# Side-chain swaps in a minibinder against a DUF2262 protein

A leucine ends the target chain, next to a phenylalanine, placing a hydrophobic patch within a site rich in charged residues. The target is a DUF2262 domain-containing protein from Enterobacterales, and its partner is a 94-residue minibinder. All structures and outcomes here are computed predictions, not laboratory measurements.

Target sequence: MQSEDLKFYEDDEGIAVDLKLKAFGPDEVQCVNLESELSDKKMENDILCLINHQNEFSQKIQKAAHEYCIKIYNQKPSDLKLIKIYIFPDKENEYGFMFSTKIDSEHGVGVKMINGNIEKIGSSETAFL

Starting binder: SLEEKLKQEFFKLAKQELGNDLLKELLEAAEANKMTDKQVVELMKKIGDAWAKLKSQLKSKKEKKIAKRIARAYLSDDPAIILEFLRFVAAAAN

Folding the sequences together gives this model.
């Protein structure tokens, strides 16, 4: 379980917190509750669910992002890096994961996960649109 | 209305991002129900680019939220939504 001291702060896109998710890498990643004005219990629960299922989520997401890069760019990614996570105040069990890669530095890779399953994968905007 | 104005500007920007040749290609493929995965991804990239340009033109948080809702409605791999979008974009001014 990651730190009990979730330090929420205001970001341009909503209330945010920095998370250290070992399943995704060593660096902290910004998690934004998209378009939120206040932290609340749903935001906390969404983050706890993410932390508790991070290994399963990471395995599914990184496999799908790998397959996407091979299918779309004919390249095996060696540098996918999670750079941002989105959660949604008005959505149930929905997460957006934004990755950078040199394969497409302009558009990156975005993954939408709903109810523990990959719903959509594409450019970065897929994570939050 | 504000939402309708933003929607029309979004379609206009999307038309600019796609350009005539790509728009024609994607619309023909969509009408034939033969869009490839690469074409869908390319369309999604252009939708994202159009949304980013629209957002950069807006000053209020309210307008940005409406613009995001519009772009989200069309960021889809559903063939019916793609076809509707491309028809709206083809009809847009510019």
């Amino acid at each position: 379980m990651q730190s009990e001291d979730l330090k929420f702060y205001e970001d341009d896109e909503g209330i945010a917190v920095d998370l250290k998710l070992k399943a995704f890498g060593p660096d902290e990643v910004q998690c934004v509750n998209l378009e939120s004005e206040l932290s609340d219990k749903k935001m906390e629960n969404d983050i706890l669910c993410l932390i508790n299922h991070q290994n399963e989520f990471s395995q599914k997401i990184q496999k799908a992002a790998h397959e996407y890069c091979i299918k779309i760019y004919n390249q095996k990614p060696s540098d996918l890096k999670l750079i941002k996570i989105y959660i949604f105040p008005d959505k149930e069990n929905e997460y957006g994961f934004m990755f950078s890669t040199k394969i497409d530095s302009e558009h990156g890779v975005g993954v939408k996960m709903i109810n523990g399953n990959i719903e959509k994968i594409g450019s970065s905007e897929t994570a939050f649109l | 209305s504000l939402e309708e104005k933003l929607k029309q500007e979004f379609f206009k920007l999307a038309k600019q991002e796609l350009g005539n040749d790509l728009l024609k290609e994607l619309l023909e493929a969509a009408e034939a129900n033969k869009m490839t995965d690469k074409q869908v991804v390319e369309l999604m990239k252009k939708i994202g680019d159009a949304w980013a340009k629209l957002k950069s033109q807006l000053k209020s948080k309210k307008e940005k939220k409406i613009a995001k809702r519009i772009a989200r409605a069309y960021l889809s791999d559903d063939p019916a939504i793609i076809l509707e979008f491309l028809r709206f974009v083809a009809a847009a001014a510019n």

The target's terminal leucine, L129, initially touches binder residues W51, K68, A71, R72 and L75. The binder's helix 3 also runs past target residues K71, I72, D104 and H107, while helix 4 reaches target L34 and E35. Each trial alters the best design so far, called the template, and is judged against it.

## Trial 1: K38N

The predicted affinity with K38N declines from that of the template. The lysine, in helix 3, rests against target I72, whereas the asparagine cannot be placed reliably, so the cause remains uncertain. The binder keeps K38.

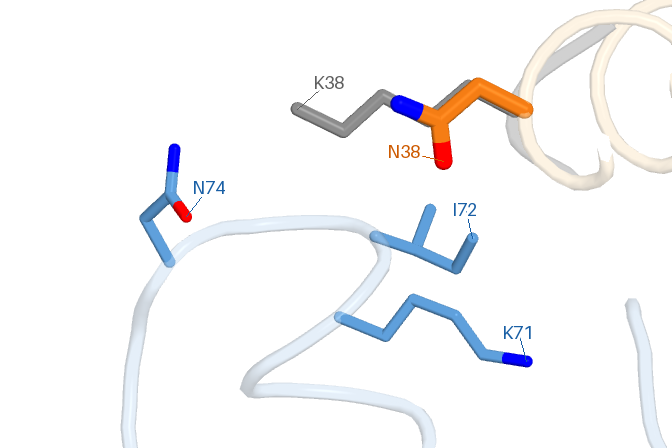
K38N beside target K71, I72 and N74, with the old side chain in gray, the new one in orange and target residues in blue. Throughout, dashed lines are the polar contacts of just the one model drawn; the text counts only contacts that most of the models share.

## Trial 2: K68R

K68R is evaluated for its effect on binding, and the prediction is favorable. Like the lysine, this helix 4 arginine lies against target L34, E35 and L129 and forms a salt bridge with E35. It also takes over from binder R72 in hydrogen bonding to the backbone of target F128, while R72 pairs with target E94 and approaches the like-charged K112. Arginine's broad guanidinium group may help by serving an acid and a backbone carbonyl together. R68 is carried forward.

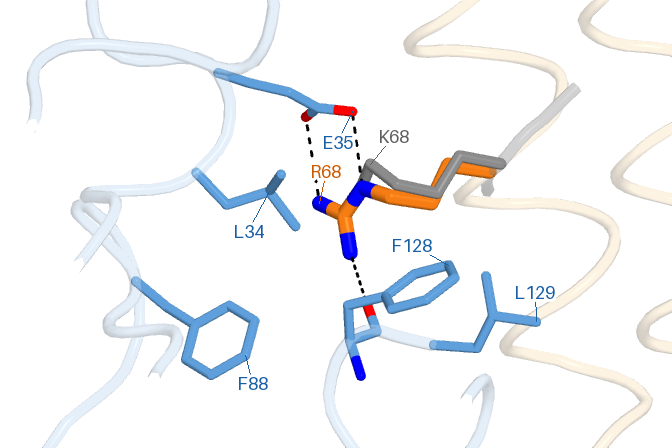
K68R with target L34, E35, F88, F128 and L129.

## Trial 3: R87Q

With R87Q, the binder is expected to bind as before. Neither side chain at this helix 5 position has a lasting contact with the target, and the swap is not kept.

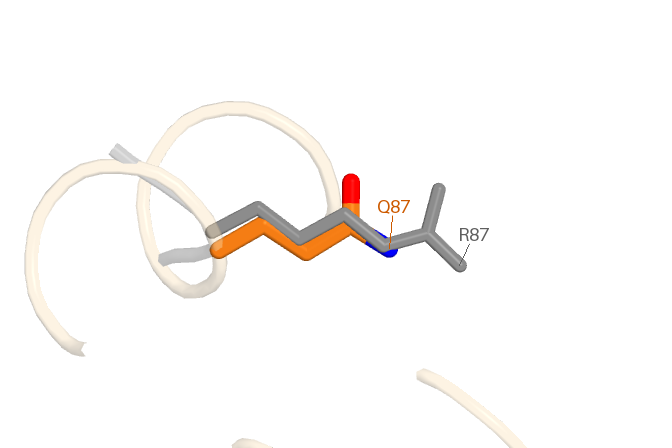
R87Q, with no target residue near enough to draw.

## Trial 4: K38V

The predicted affinity with K38V shows no real departure from the template. Valine only grazes target I72, which suggests that the lysine's closer packing there is dispensable. K38 stays.

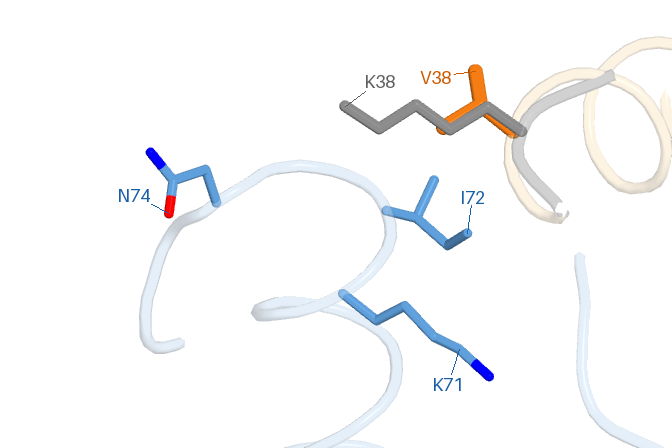
K38V with target K71, I72 and N74.

## Trial 5: R87E

Assessed for its effect on binding, R87E is predicted to be neutral. The glutamate has no steady partner on the target either, which probably explains why even reversed charge is tolerated. The template is unchanged.

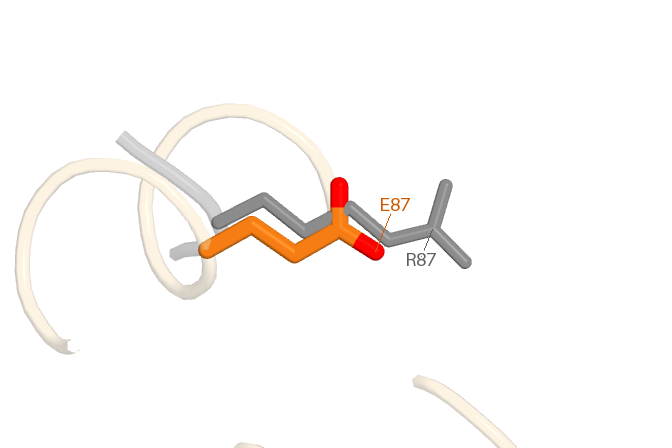
R87E, with no target residue within drawing range.

## Trial 6: M44H

Carrying M44H, the binder is predicted to bind far more readily. In the template, this helix 3 methionine only brushes target K120 and S123, and histidine is just as lightly engaged with K120 and E125, so local contacts do not explain the gain.

Elsewhere, binder K45 settles against target S123, binder K55 forms a salt bridge with target E13, and binder K61 bonds to the backbone of target S36. Binder V41 leaves target Y68, and binder R68 and L75 lose their hydrogen bonds to target F128 and K120, respectively. The benefit may lie in this wider rearrangement. H44 joins the template.

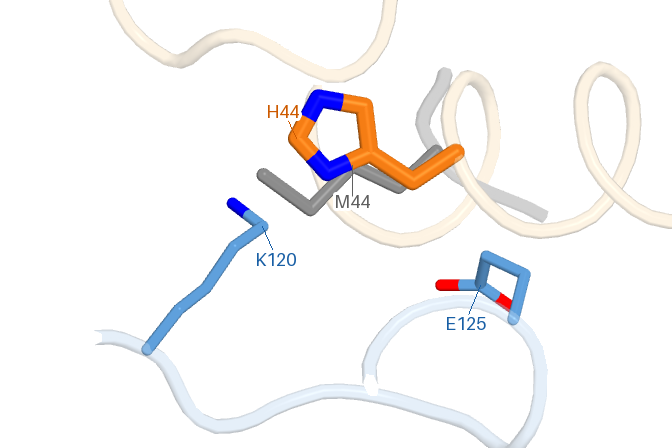
M44H with target K120 and E125.

## Trial 7: K64N

The computed affinity with K64N stays about level with the template. Both residues merely skim target E35 from helix 4, apparently leaving little to gain or lose. K64 is retained.

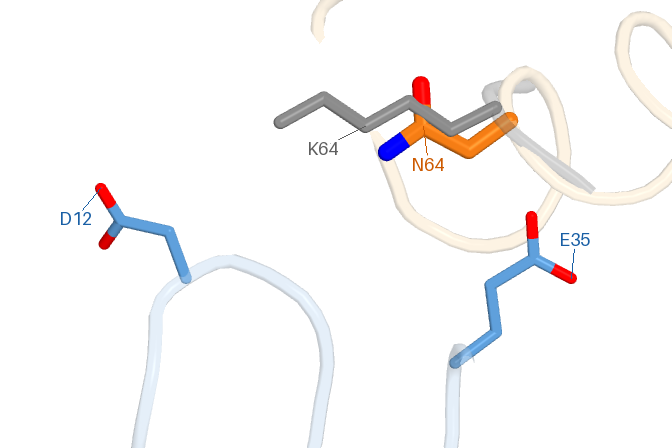
K64N with target D12 and E35.

## Trial 8: R68M

R68M is evaluated for binding, and the prediction is strongly unfavorable. Methionine still touches target L34 but gives up the salt bridge to E35 and the contact with L129. Binder R72 also loses its pairing with target E94, though it regains the backbone of F128. A long hydrophobic chain seems unable to stand in for the positive charge, and R68 stays.

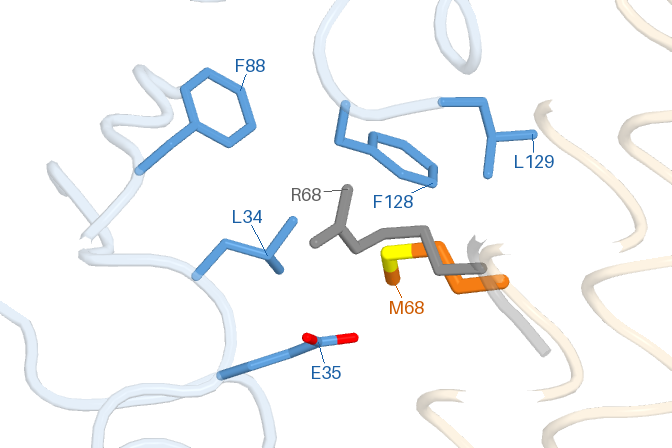
R68M with target L34, E35, F88, F128 and L129.

## Trial 9: H44E

With H44E, the binder is expected to bind less readily. Glutamate turns the histidine's faint contact with target K120 into a salt bridge, yet the contacts with target S123, E13 and S36 that accompanied M44H disappear. Binder D49 also nears the like-charged target E125. These wider costs plausibly outweigh the new ion pair, and H44 remains.

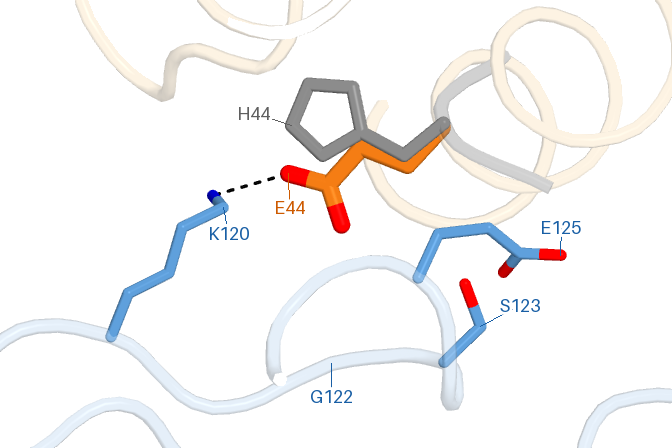
H44E with target K120, G122, S123 and E125.

## Trial 10: I47R+K65H+R68Y

The predicted affinity with I47R+K65H+R68Y falls far below the template. Binder position 47, in helix 3, loses its slight touch on target L129. In helix 4, H65 stays against target E35 but hydrogen bonds to the backbone of target D12 instead. The new tyrosine bonds to target E13 and Y86 and lies against L34 and F128, but cannot replace the arginine's salt bridge.

The whole binder shifts, its R69 taking up target E35 and its W51 leaving target L129. Losing R68 is a plausible contributor, although no swap is isolated here. None is kept.

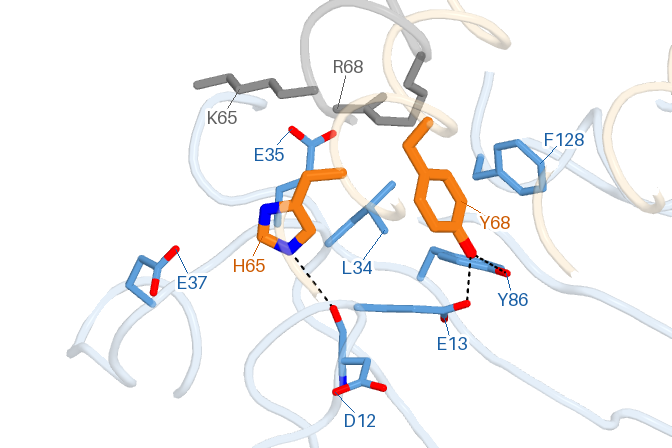
R68Y+K65H with target D12, E13, L34, E35, E37, Y86 and F128.

## Trial 11: R72Q

Evaluated for binding, R72Q receives a neutral prediction. Glutamine preserves this helix 4 position's contact with target L129, while shedding both the salt bridge to target E94 and the proximity to the positive K91 and K112. Lost attraction and relieved repulsion may roughly cancel. The template stands.

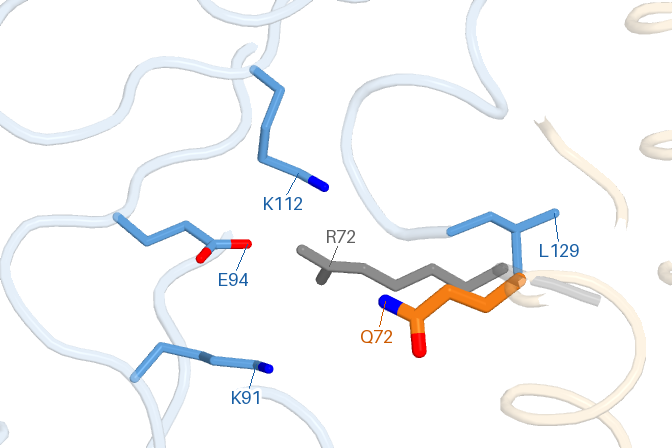
R72Q with target K91, E94, K112 and L129.

## Trial 12: R72K

Bearing R72K, the binder is predicted to bind much as before. Lysine also rests on target L129 and exchanges the E94 salt bridge for a hydrogen bond to the L129 backbone, remaining near target K112. The packing common to all three side chains may matter more than their tips. The swap is set aside.

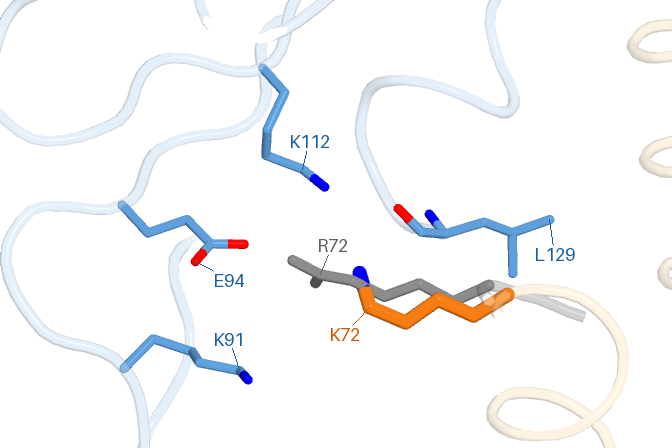
R72K with target K91, E94, K112 and L129.

## Trial 13: W51Y

The modelled affinity with W51Y improves on the template. Both aromatic residues reach from helix 3 to target F128 and L129. The smaller ring may fit this hydrophobic patch more comfortably, but the unchanged contacts do not reveal a cause. Y51 is carried forward.

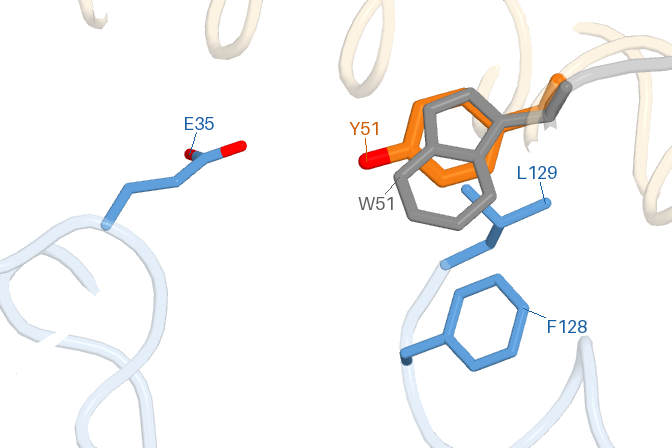
W51Y with target E35, F128 and L129.

## Trial 14: K45S

K45S is assessed for binding, and the prediction is unfavorable. From helix 3, lysine forms a salt bridge with target D104, hydrogen bonds to Y73 and lies along H107 and S123. Serine retains only H107, probably because it lacks both reach and charge. Binder D37 also loses its salt bridge to target K71, and a new one between binder K65 and target D90 apparently fails to compensate. K45 stays.

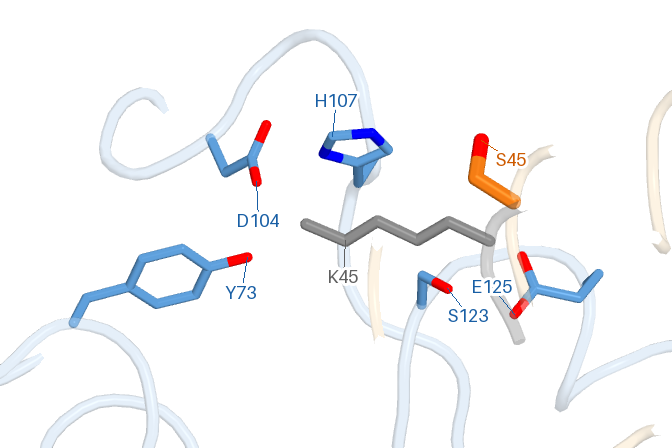
K45S with target Y73, D104, H107, S123 and E125.

## Trial 15: K38H

With K38H, the binder is expected to bind about as readily as before. Histidine keeps the contact with target I72 and adds a hydrogen bond to its backbone, which may do little more than replace a bond to water. K38 is retained.

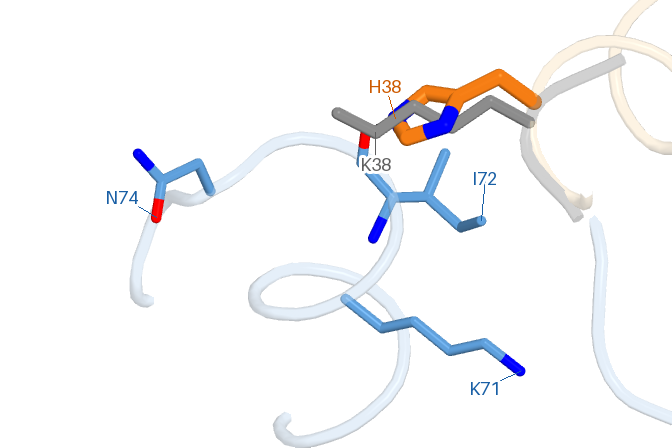
K38H with target K71, I72 and N74.

## Trial 16: K38L+K45N+D49N

The predicted affinity with K38L+K45N+D49N drops steeply from the template. Along helix 3, leucine only brushes target I72 and Y73. Binder N45 keeps target H107 and bonds to E125 but loses D104, Y73 and S123, while binder N49 lacks the aspartate's hydrogen bond to target H107. Helix 4 loses some packing as well. The result is consistent with a need for K45, but the blame cannot be divided, and all three swaps are dropped.

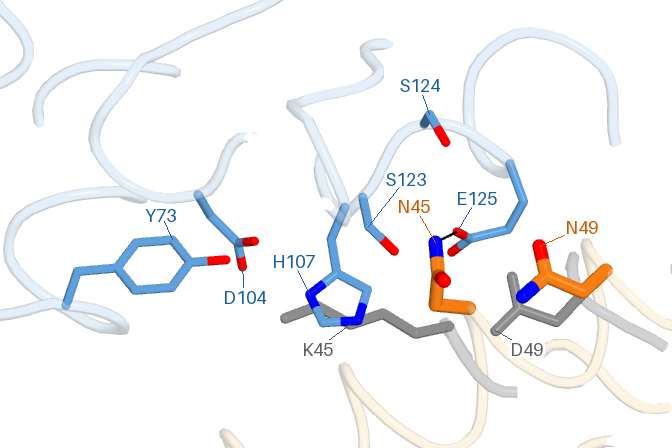
K45N+D49N with target Y73, D104, H107, S123, S124 and E125.

## Trial 17: A52L+R72K+L75A

A52L+R72K+L75A is evaluated for binding, and the prediction is favorable. In helix 3, L52 reaches target F128, where alanine had no stable contact. Binder K72 again trades target E94 for the L129 backbone. In the binder's loop, A75 gives up the leucine's packing against target K120, E125 and L129 but bonds to K120 through its backbone.

R72K alone is neutral on an earlier template, which hints at a role for the other swaps, perhaps through added cover for target F128. Neither is tested alone, however. All three enter the template.

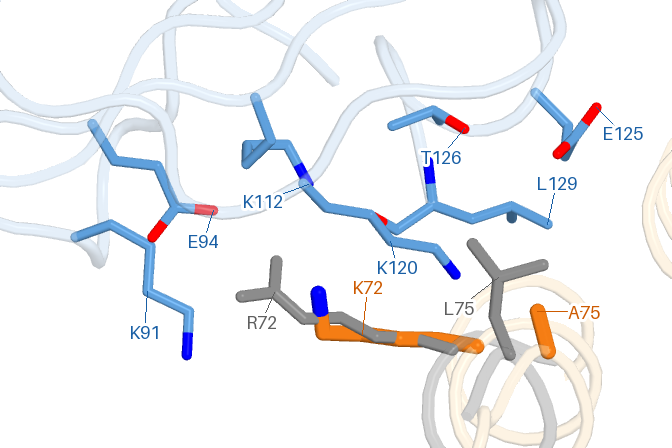
R72K+L75A with target K91, E94, K112, K120, E125, T126 and L129.

## Trial 18: R68D

Carrying R68D, the binder is predicted to bind far less readily. The short aspartate loses target L34, the E35 salt bridge and the bond to the F128 backbone, and only grazes F128 and L129. Binder K55 switches from target E13 to E35. An acid is probably ill suited to a position facing a glutamate, and R68 stays.

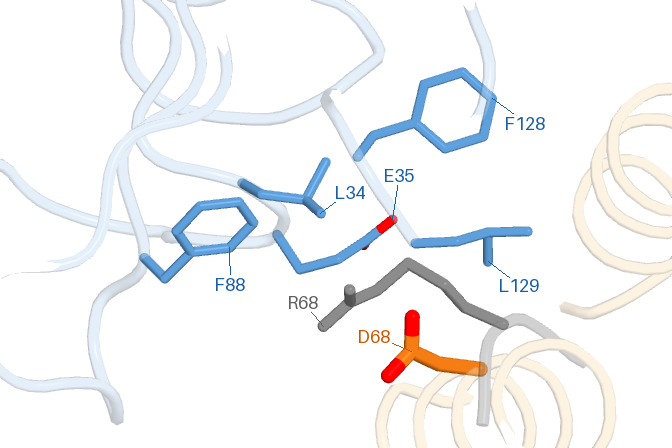
R68D with target L34, E35, F88, F128 and L129.

## Trial 19: R69E

The computed affinity with R69E is essentially that of the template. Neither residue holds a contact with the target from this helix 4 position. Binder K61 and K65 gain contacts while R68 and K72 lose hydrogen bonds to the target backbone, changes that may offset each other. The swap is not kept.

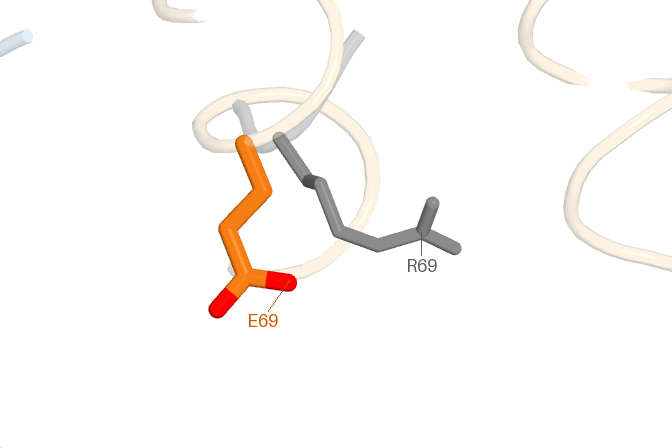
R69E, with no target residue close enough to show.

## The resulting design

The best design comes from trial 17 and carries M44H+W51Y+A52L+K68R+R72K+L75A. It is predicted to bind far better than the starting binder, and its interface is modelled with confidence.

Final binder: SLEEKLKQEFFKLAKQELGNDLLKELLEAAEANKMTDKQVVELHKKIGDAYLKLKSQLKSKKEKKIARRIAKAYASDDPAIILEFLRFVAAAAN

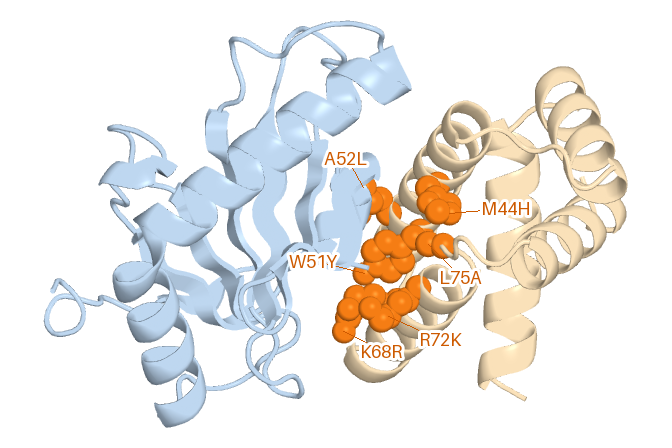
The final complex, with the target in pale blue, the binder in pale orange and side chains that differ from the start as orange spheres.

## What the target wants from a binder

The predictions favor hydrophobic cover for target F128 and L129, supplied by binder Y51, L52, A71 and K72, with tyrosine preferred to tryptophan at position 51. Around this patch they favor long, positive side chains: arginine at binder position 68 for target E35, and lysine at 45 for target D104 and Y73. Histidine is preferred at binder position 44, although its direct contacts do not show why. Binder D37, D49 and K55 add polar contacts with target K71, H107 and E13, respectively, but none is tested alone.

Binder positions 64, 69, 72 and 87 tolerate the swaps tried, and position 38 accepts valine or histidine but fares worse with asparagine. The predictions argue against uncharged or acidic residues at 68, short side chains at 45 and glutamate at 44, where a new salt bridge comes with lost contacts elsewhere in the interface.